# Reading an Interface, One Mutation at a Time

Our target is a DUF3515 domain-containing protein from Streptacidiphilus, and our binder is a minibinder of 64 residues. Every structure and every verdict on binding here is computed from modeled complexes; nothing has been measured.

Target sequence: MTRIAAPFALTAATALLLTACGGGGGGRVPVAAPTTTGAVAQQCAALQKALPKTLMGLDRRDTTPAGDATAAWGDPAVTLRCGAGMPSVLDPHSKDYNPEGDNLSGAEIGGVCWASVHNPADKSFTFSSVDQQAIVEVYVPGAYFGRQSPLGELAGAVAKASPLDADRKFSCA

Starting binder sequence: RIFLKFKGKEGKEFQKEARKKVEEYKKSGDFDENLEKLVKELKKIFPDISDERIKYFVYFLFIN

Backbone model:
């Protein structure tokens, strides 16, 4: 006789498994969504469907806010903004207007004219498809400095989703 | 229009020479070592183009 000393089985053990489930992602990438309407909104929706699951060998991540105008890959994140404005160094109305600046370059890659703005303080690059109707802005953090850029992987989708602007303002071939 | 390209006749010659040298240096090896040498070579030929503009254009060609 008698009493069951019970079930210490309680076990505690169960608590350990929770940590394995939670080890995941870093959450959503904050990316400011451009305001898009009309044809540009349609072009950005088409681009979103064509974006790759990996870029520069980096896995795709969700953005916040969610929507068709943004994408992200990796940590630190490479980000894309569809329907972005002209880079400030190329905008005559910007206080940063400096089209002769040393940190500005450009080239045609995959049929797309890419303006390239380097930030020497953090070694980042911002690339913009400045002759397309929907300007696609791609940000590459300085942590990836020296790696092959993502432009060859993106240019086909960009050119297909967004036609050349009838008022082409740049020459980079 | 234009300013993503180097201006004028000298600018066209610079871009042609830079592309040629980048392709030659891609065949020969180490990116970081070749970048500095290439910038110095192009600066000798085109002294009126800033070192920083040469550097970032050549780097842009290498990574693309």
């Amino acid at each position: 006789m008698t009493r069951i000393a019970a079930p210490f089985a309680l076990t505690a053990a169960t608590a350990l498994l929770l940590t394995a489930c939670g080890g995941g992602g870093g959450g959503r990438v904050p990316v400011a969504a451009p305001t898009t309407t009309g044809a540009v909104a349609q072009q950005c929706a088409a681009l979103q469907k064509a974006l790759p699951k990996t870029l520069m060998g980096l896995d795709r991540r969700d953005t916040t806010p969610a929507g068709d105008a943004t994408a992200a890959w990796g940590d630190p994140a490479v980000t894309l903004r569809c329907g972005a404005g002209m880079p400030s160094v190329l905008d005559p109305h910007s206080k940063d207007y400096n089209p002769e600046g040393d940190n500005l370059s450009g080239a045609e890659i995959g049929g797309v004219c890419w303006a390239s703005v380097h930030n020497p303080a953090d070694k980042s690059f911002t690339f913009s498809s400045v002759d397309q109707q929907a300007i696609v802005e791609v940000y590459v953090p300085g942590a990836y400095f020296g790696r092959q850029s993502p432009l060859g992987e993106l240019a086909g989708a960009v050119a297909k989703a967004s036609p050349l602007d009838a008022d082409r303002k740049f020459s980079c071939a | 229009r234009i300013f993503l390209k180097f201006k004028g006749k000298e600018g066209k010659e610079f871009q042609k020479e830079a592309r040629k040298k980048v392709e030659e240096y891609k065949k020969s090896g180490d990116f970081d070592e070749n970048l500095e040498k290439l910038v110095k070579e192009l600066k000798k030929i085109f002294p009126d183009i800033s070192d920083e503009r040469i550097k970032y254009f050549v780097y842009f060609l290498f990574i693309n």

How does the starting design sit? Two parts of it do most of the work. The first is its opening stretch, where binder Phe3 and Leu4 rest on a greasy patch that includes target Leu90 and Phe170, while binder Lys7 forms a salt bridge with target Glu100. The second is its last helix. There, binder Arg53 pairs with Glu100 and lies against target Asp102, Tyr56 meets target Asn103 and His118, and Tyr59 lies on target Phe125, Phe145 and Gly146. Binder Phe60 fills a pocket lined by target Gly106, Ala107, Ile109, Ser116, Phe127 and Leu151. At the end of the chain, binder Ile63 and Asn64 hydrogen-bond with target Ser149.

So we have a greasy center with charges near one edge. At each step we mutate the template, meaning the best design so far, and ask what the model expects.

## Step 1: Leu4 to Phe and Arg53 to Trp

Leu4, in the binder's opening stretch, touches target Leu90, Leu104, Ala115, Phe170 and Cys172. Arg53, on the last helix, holds its salt bridge with target Glu100 and rests on Asp102. Do these two mutations together impair binding to the target?

No; binding is predicted to stay about level, and the template is unchanged. Phe4 now meets only target Gly106. Trp53 keeps Asp102 and its side chain hydrogen-bonds to the backbone of Leu104. Binder Lys7 loses Glu100, while binder Lys5 gains a salt bridge with Asp102. Contacts lost and gained may roughly cancel, though the pair can't be separated.

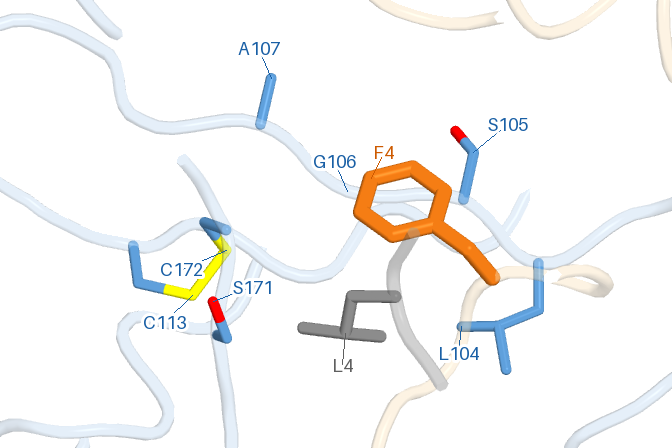
Leu4 to Phe in close-up, with the old side chain in gray, the new one in orange and target residues, among them Leu104, Gly106 and Cys172, in blue. Dashes in these pictures mark polar contacts in a single prediction; the discussion ignores those that don't recur across predictions.

## Step 2: Lys7 to Glu

Lys7 sits in the binder's opening stretch, where its positive charge pairs with target Glu100. Predict the direction in which reversing that charge shifts affinity for the target.

Neither direction; affinity is predicted to be about unchanged, and the template stays. Glu7 gives up the salt bridge and comes only loosely near target Ser171. Elsewhere, binder Leu4 reaches target Gly106, and the backbone of binder Asn64 hydrogen-bonds to target Gln148. Those small gains may offset the lost charge pair.

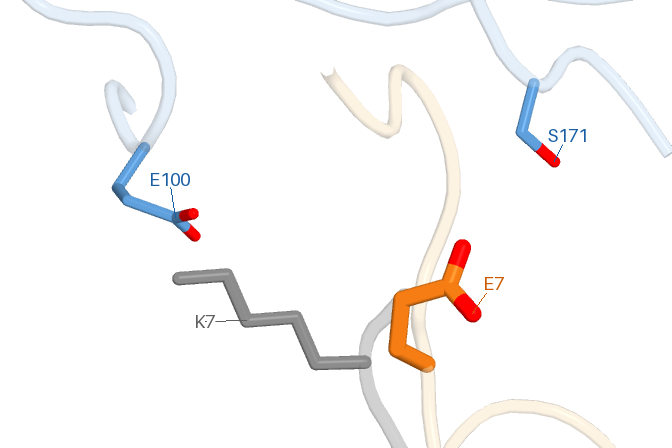
Lys7 to Glu in close-up, with target Glu100 and Ser171 drawn.

## Step 3: Lys5 to Leu

Lys5, also in the opening stretch, lies against target Cys172. Were the binder to carry leucine here instead, how would it fare against the target relative to the template?

Likely better: the model ranks it ahead, so Leu5 is carried forward. The new side chain settles on target Leu104 and Ser105. On the last helix, binder Arg53 now touches Glu100, and binder Tyr56 hydrogen-bonds to His118. A nonpolar side chain probably suits this strand surface better than a charged one does.

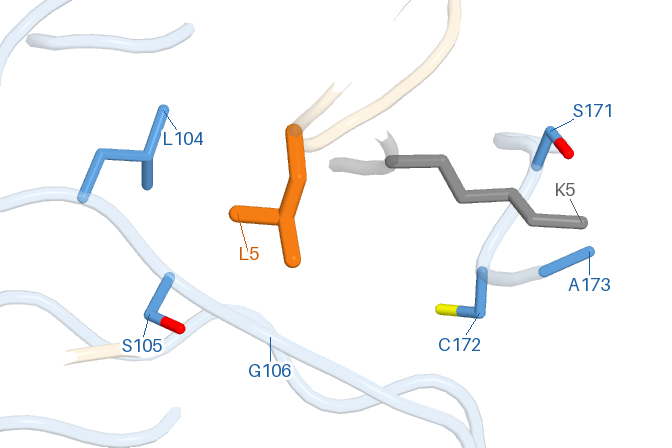
Lys5 to Leu in close-up, with target residues including Leu104, Ser105 and Cys172 drawn.

## Step 4: Glu52 to Lys and Phe57 to Tyr

Both residues are on the binder's last helix. Glu52 lies against target Asp102, acid beside acid, and Phe57 only grazes target Ser105 and Gly106. How would binding to the target shift if the binder took on both mutations?

It would probably strengthen, and both mutations join the template. Lys52 still rests on Asp102, now with the opposite charge. Tyr57 stays at the fringe, near Ser105, Gly106 and Ala107. Two older contacts disappear: binder Arg1 with target Lys169, and the hydrogen bond from binder Tyr56 to His118. Relief of the clash between like charges at Asp102 is a plausible reason, but the step doesn't show which mutation matters.

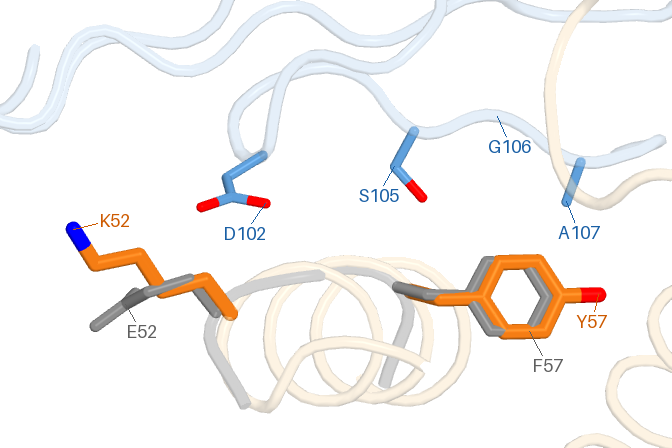
Phe57 to Tyr and Glu52 to Lys in close-up, with target Asp102, Ser105, Gly106 and Ala107 drawn.

## Step 5: Phe62 to Met

Phe62 is near the end of the last helix and has no steady contact with the target. Pick the right word for the methionine variant's predicted binding: stronger or weaker?

Stronger, according to the model, and Met62 is carried forward. Met62 doesn't touch the target either. What changes is nearby: binder Phe31 and Ile63 both now reach target Gly146. The effect must be indirect, and the contacts don't show how it arises.

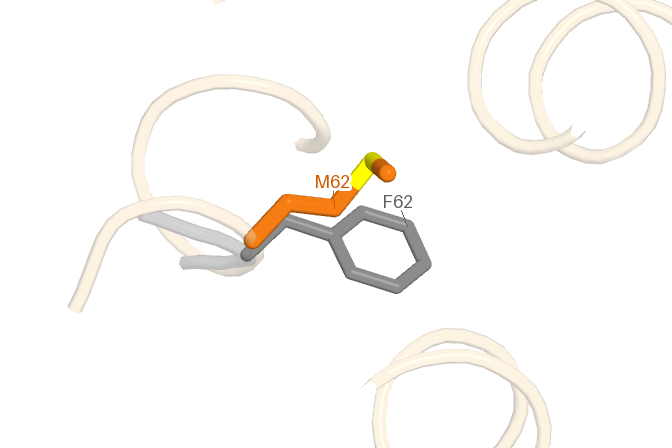
Phe62 to Met in close-up, with no target residue near enough to be drawn.

## Step 6: Leu5 to Gln and Lys52 to Asp

In the template, binder Leu5 covers target Leu104, Ser105 and Gly106, and binder Lys52 rests on Asp102. Is the variant carrying both mutations a weaker or stronger partner for the target?

Much weaker, it appears from the prediction, and the template stands. The side chain of Gln5 hydrogen-bonds to the backbone of Leu104 but no longer covers the strand. Asp52 puts a negative charge back beside Asp102. Binder Arg53 forms a salt bridge with Asp102, and binder Leu4 picks up Pro99 and Glu100, yet the predicted loss is large. Lost greasy cover and renewed repulsion would both fit, and the step can't divide the blame.

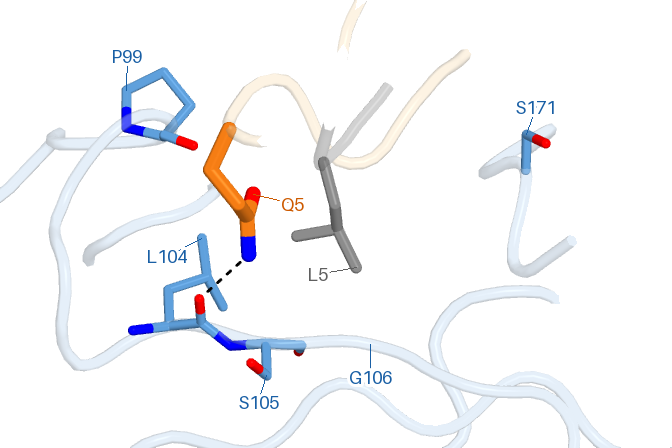
Leu5 to Gln in close-up, with target residues including Pro99, Leu104 and Gly106 drawn.

## Step 7: Lys7 to Glu, again

The template has changed since we last asked, but binder Lys7 still forms its salt bridge with target Glu100. Does the same charge reversal impair binding now?

Yes, binding is predicted to be impaired, and Lys7 stays. Glu7 has no steady contact with the target, and this time no new contacts appear elsewhere. An acid has nothing to pair with beside Glu100. The earlier level result warns us that the cost depends on the rest of the binder.

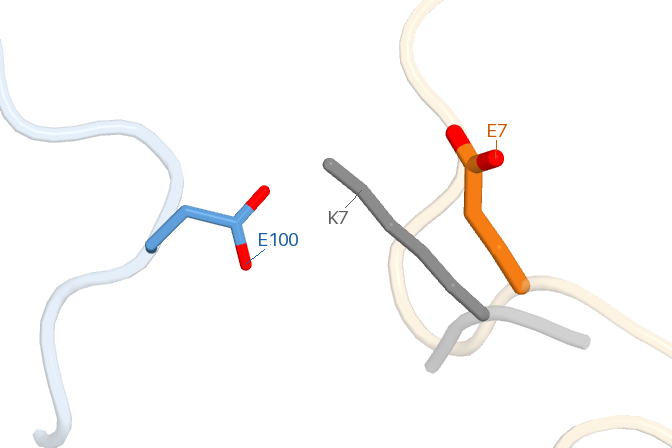
Lys7 to Glu in close-up, with target Glu100 drawn.

## Step 8: Phe3 to Leu and Ile63 to Glu

Phe3, in the opening stretch, covers target Leu90, Pro99, Leu104 and Phe170. Ile63, at the end of the last helix, touches target Gly146, Arg147 and Ser149, and its backbone hydrogen-bonds with that of Ser149. Predict the direction in which the two mutations together shift affinity.

Downward, and by a large margin in the model; the template is kept. Leu3 holds Pro99 and Phe170 but loses Leu90 and Leu104. The side chain of Glu63 hydrogen-bonds to the backbones of Arg147 and Ser149, but the backbone pairing with Ser149 is gone. Binder Leu5 also loses Leu104 and Ser105. The smaller, ringless Leu3 probably covers less of the greasy patch, though Glu63 may share the cost.

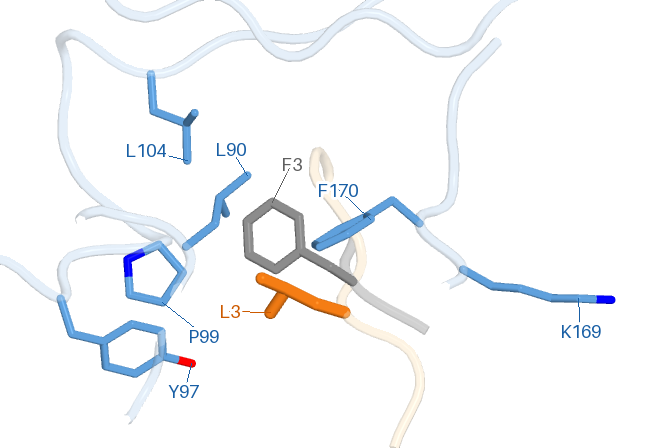
Phe3 to Leu in close-up, with target residues including Leu90, Pro99, Leu104 and Phe170 drawn.

## Step 9: Tyr57 to Glu

In the template, the side chain of binder Tyr57 hydrogen-bonds to the backbone of target Ala173. Were the binder to carry glutamate here, how would it fare relative to the template?

Likely far worse, so Tyr57 remains. Glu57 finds a hydrogen bond to target Ser105, and the backbone of binder Ile63 gains one to Gln148, while binder Phe3 loses Leu104. With a single mutation, the predicted loss belongs to this position. The swap removes an aromatic ring and adds a negative charge, and either could be what hurts.

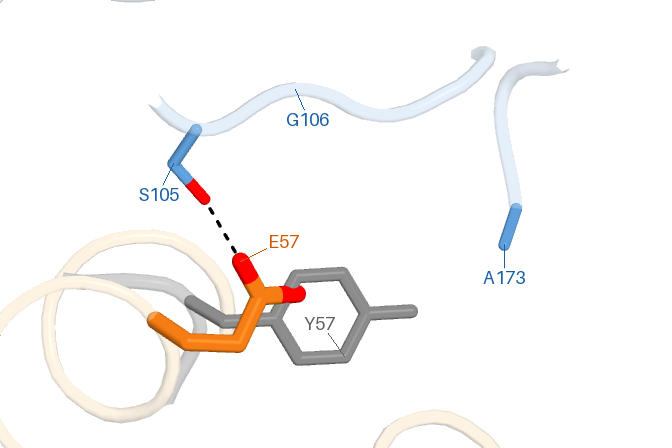
Tyr57 to Glu in close-up, with target Ser105, Gly106 and Ala173 drawn.

## Step 10: Leu5 to Met and Ser50 to Lys

Binder Leu5 covers target Leu104, Ser105 and Gly106. Ser50, in the loop before the last helix, hydrogen-bonds to target Asp102. How would binding shift if the binder took on both mutations?

It would likely weaken, and the template holds. Met5 keeps Ser105 and Gly106 but loses Leu104. Lys50 makes a salt bridge with Asp102, yet binder Arg53 loses its own contact there, along with a hydrogen bond to the backbone of Gly101. The new lysine may simply displace an arginine that was already serving this acid.

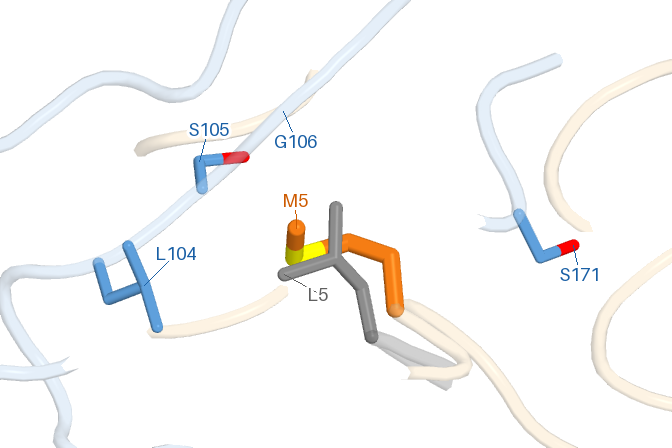
Leu5 to Met in close-up, with target Leu104, Ser105, Gly106 and Ser171 drawn.

## Step 11: Tyr56 to Thr and Asn64 to Leu

Tyr56, on the last helix, lies on target Asn103 and His118. Asn64, the binder's final residue, touches target Ile109 and hydrogen-bonds to Ser149. Pick the right word for the double variant's predicted binding: stronger or weaker?

Weaker, so neither mutation is kept. Thr56 stays by Asn103 and its side chain hydrogen-bonds to the backbone of Asp102, but His118 is left uncovered. Leu64 keeps Ile109 and loses Ser149, though its backbone bonds to Gln148. Threonine is probably too small to replace tyrosine's reach, while the share owed to Leu64 is unknown.

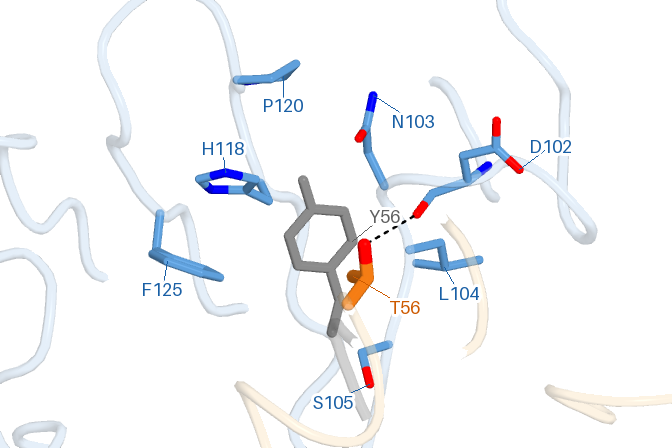
Tyr56 to Thr in close-up, with target residues including Asp102, Asn103 and His118 drawn.

## Step 12: Arg53 to Ala and Phe60 to Gly

Binder Arg53 rests on target Asp102 and hydrogen-bonds to the backbone of Gly101. Binder Phe60 fills the pocket formed by target Gly106, Ala107, Ile109, Ser116, Phe127 and Leu151. Is the double variant a weaker or stronger partner for the target?

Far weaker, it appears from the prediction, and the template is untouched. The model can't place this variant reliably, so there are no new contacts to read. Glycine has no side chain to fill a pocket, which probably matters here, but Arg53 is lost at the same time.

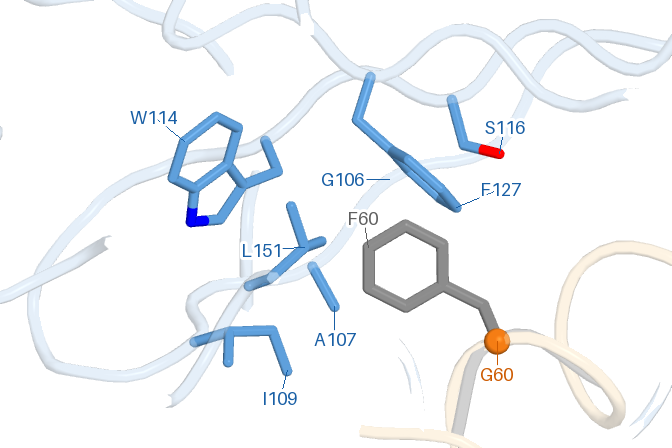
Phe60 to Gly in close-up, the variant laid onto the earlier design's pose, with target residues including Ala107, Ile109, Phe127 and Leu151 drawn.

## Step 13: Arg1 to Thr and Tyr59 to Asp

The backbone of binder Arg1 pairs with that of target Lys169. Tyr59, on the last helix, lies on target Phe125, Phe145 and Gly146, and its side chain hydrogen-bonds to the backbone of Gly146. Do these mutations impair binding?

Yes, severely, if the prediction holds, and the template stays. Again the model settles on no dependable placement, so the new contacts are unknown. A small, charged aspartate is a poor stand-in for an aromatic ring between two phenylalanines, though the change at Arg1 can't be ruled out as a contributor.

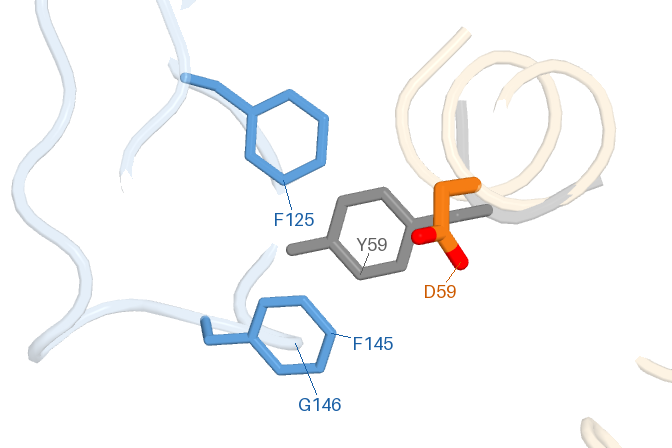
Tyr59 to Asp in close-up, the variant laid onto the earlier design's pose, with target Phe125, Phe145 and Gly146 drawn.

## Step 14: Tyr57 to Ser and Phe60 to Val

Tyr57 still holds the backbone of target Ala173, and Phe60 still fills its pocket. This time the pocket residue shrinks but stays greasy. Predict the direction in which the pair shifts affinity.

Downward, the model expects, and the template remains. Ser57 hardly reaches Ser105. Val60 keeps only Phe127 out of the six pocket residues. Binder Phe3 and Leu5 lose contacts as well. Valine is probably too small for the space, but Ser57 arrives with it and may add to the loss.

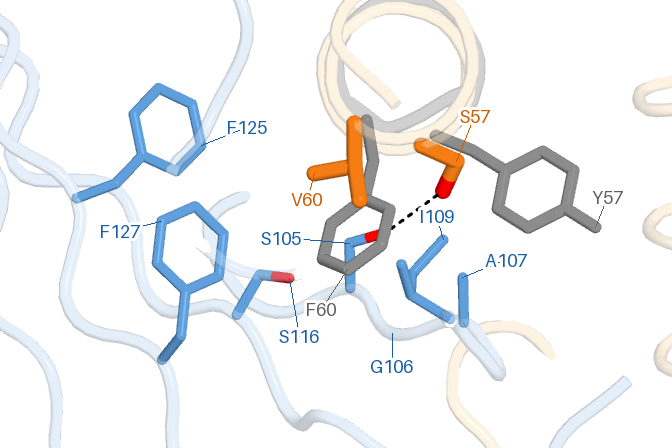
Phe60 to Val and Tyr57 to Ser in close-up, with target residues including Ser105, Ala107, Ile109 and Phe127 drawn.

## Step 15: Val39 to Ile and Ile45 to Lys

Both residues are on the binder's middle helix, and neither has a steady contact with the target. Were the binder to carry both mutations, how would it fare relative to the template?

Likely better, and both are carried forward. Ile39 and Lys45 don't touch the target either. Binder Phe3 now reaches Ser105 and Gly106, and Lys7 lies closer along Glu100. Against that, Tyr59 loses Phe125 and its hydrogen bond to Gly146, and Arg53 loses Gly101. The contacts don't explain the predicted gain, nor which mutation brings it.

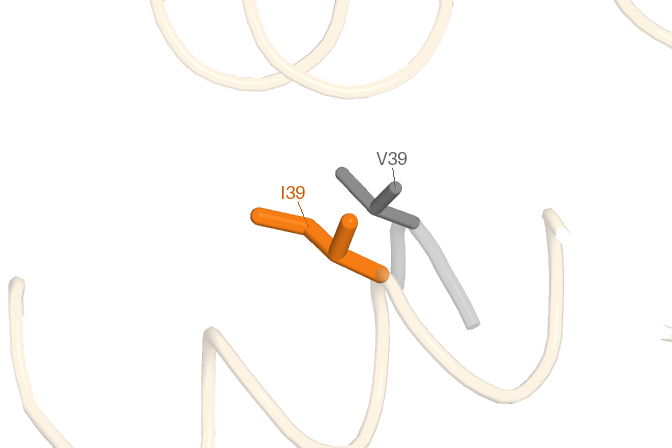
Val39 to Ile in close-up, with no target residue near enough to be drawn.

## Step 16: Lys20 to Glu and Ser50 to Asn

Lys20, on the binder's first helix, is clear of the target. Ser50 hydrogen-bonds to target Asp102. How would binding shift with both mutations in place?

It would likely weaken, and the template is kept. Glu20 remains clear of the target, and Asn50 only skims Asp102. Binder Arg53 gains a salt bridge with Glu100, but Lys7 loses its contact with that residue and Leu5 loses Gly106. The missing hydrogen bond at Asp102 is one likely reason; any effect of Glu20 is hidden.

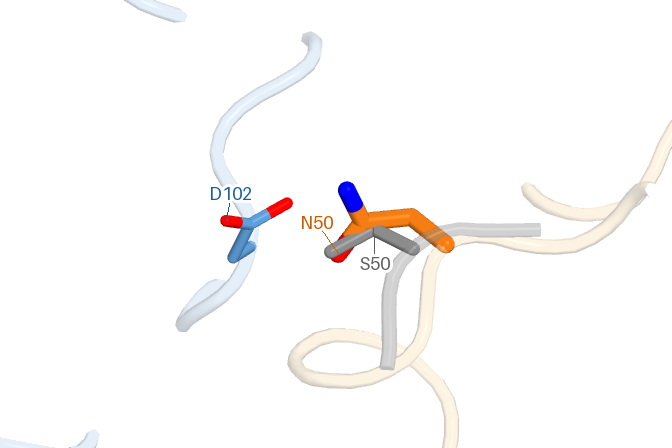
Ser50 to Asn in close-up, with target Asp102 drawn.

## Step 17: Asn34 to Gln

Asn34 is on the middle helix, away from the target. The mutation only lengthens the side chain and keeps its chemistry. Pick the right word for the variant's predicted binding: stronger or weaker?

Weaker, so Asn34 stays. Gln34 makes no steady contact either, and no contact changes elsewhere. The interface offers no explanation.

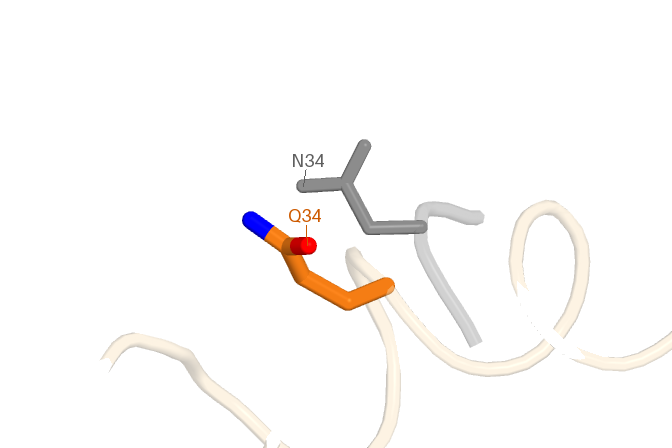
Asn34 to Gln in close-up, with no target residue near enough to be drawn.

## Where the template ends up

The overall best is the design from step 15. It carries Lys5 to Leu, Val39 to Ile, Ile45 to Lys, Glu52 to Lys, Phe57 to Tyr and Phe62 to Met, and is predicted to bind far better than the start.

Final binder sequence: RIFLLFKGKEGKEFQKEARKKVEEYKKSGDFDENLEKLIKELKKKFPDISDKRIKYYVYFLMIN

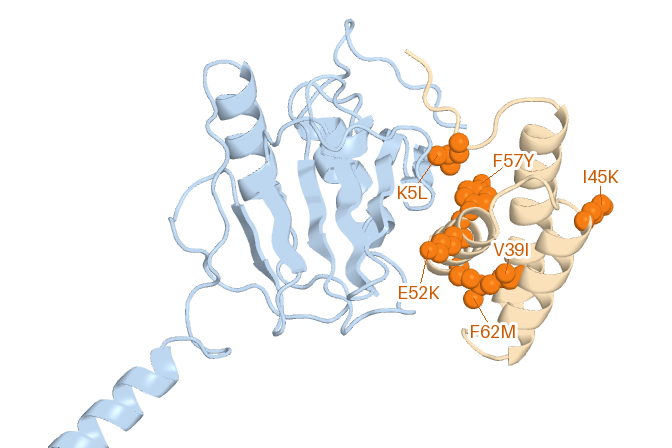
The whole final complex, with the target in pale blue, the binder in pale orange and the side chains that differ from the start as orange spheres.

## What does this target want from a binder?

It wants greasy cover over its strands. The predictions favor leucine at binder position 5, against target Leu104, Ser105 and Gly106: lysine ranked lower in a direct comparison, and glutamine and methionine did so alongside other mutations. They also favor large aromatic side chains at positions 3, 56, 59 and 60. Every smaller replacement there came with a predicted loss, though always with a partner mutation. Position 60 was cut down twice, and both times the prediction fell.

It wants positive charge near its acids. Lysine at position 7 suits target Glu100, and glutamate there was neutral once and harmful once. Lysine at position 52 suits Asp102, while aspartate there coincided with a large predicted loss. More positive charge isn't automatically better, since lysine at position 50 came with a weaker prediction despite its salt bridge. Serine, with its hydrogen bond to Asp102, remains the favored choice there.

At position 57 the predictions favor tyrosine and speak clearly against glutamate. At the end of the chain, Ile63 and Asn64 are best left alone, on evidence that is only joint.

Finally, look beyond the interface. Mutations at positions 34, 39, 45 and 62 touch nothing on the target, yet the predictions moved with them. Treat such sites as worth testing, not as free to change.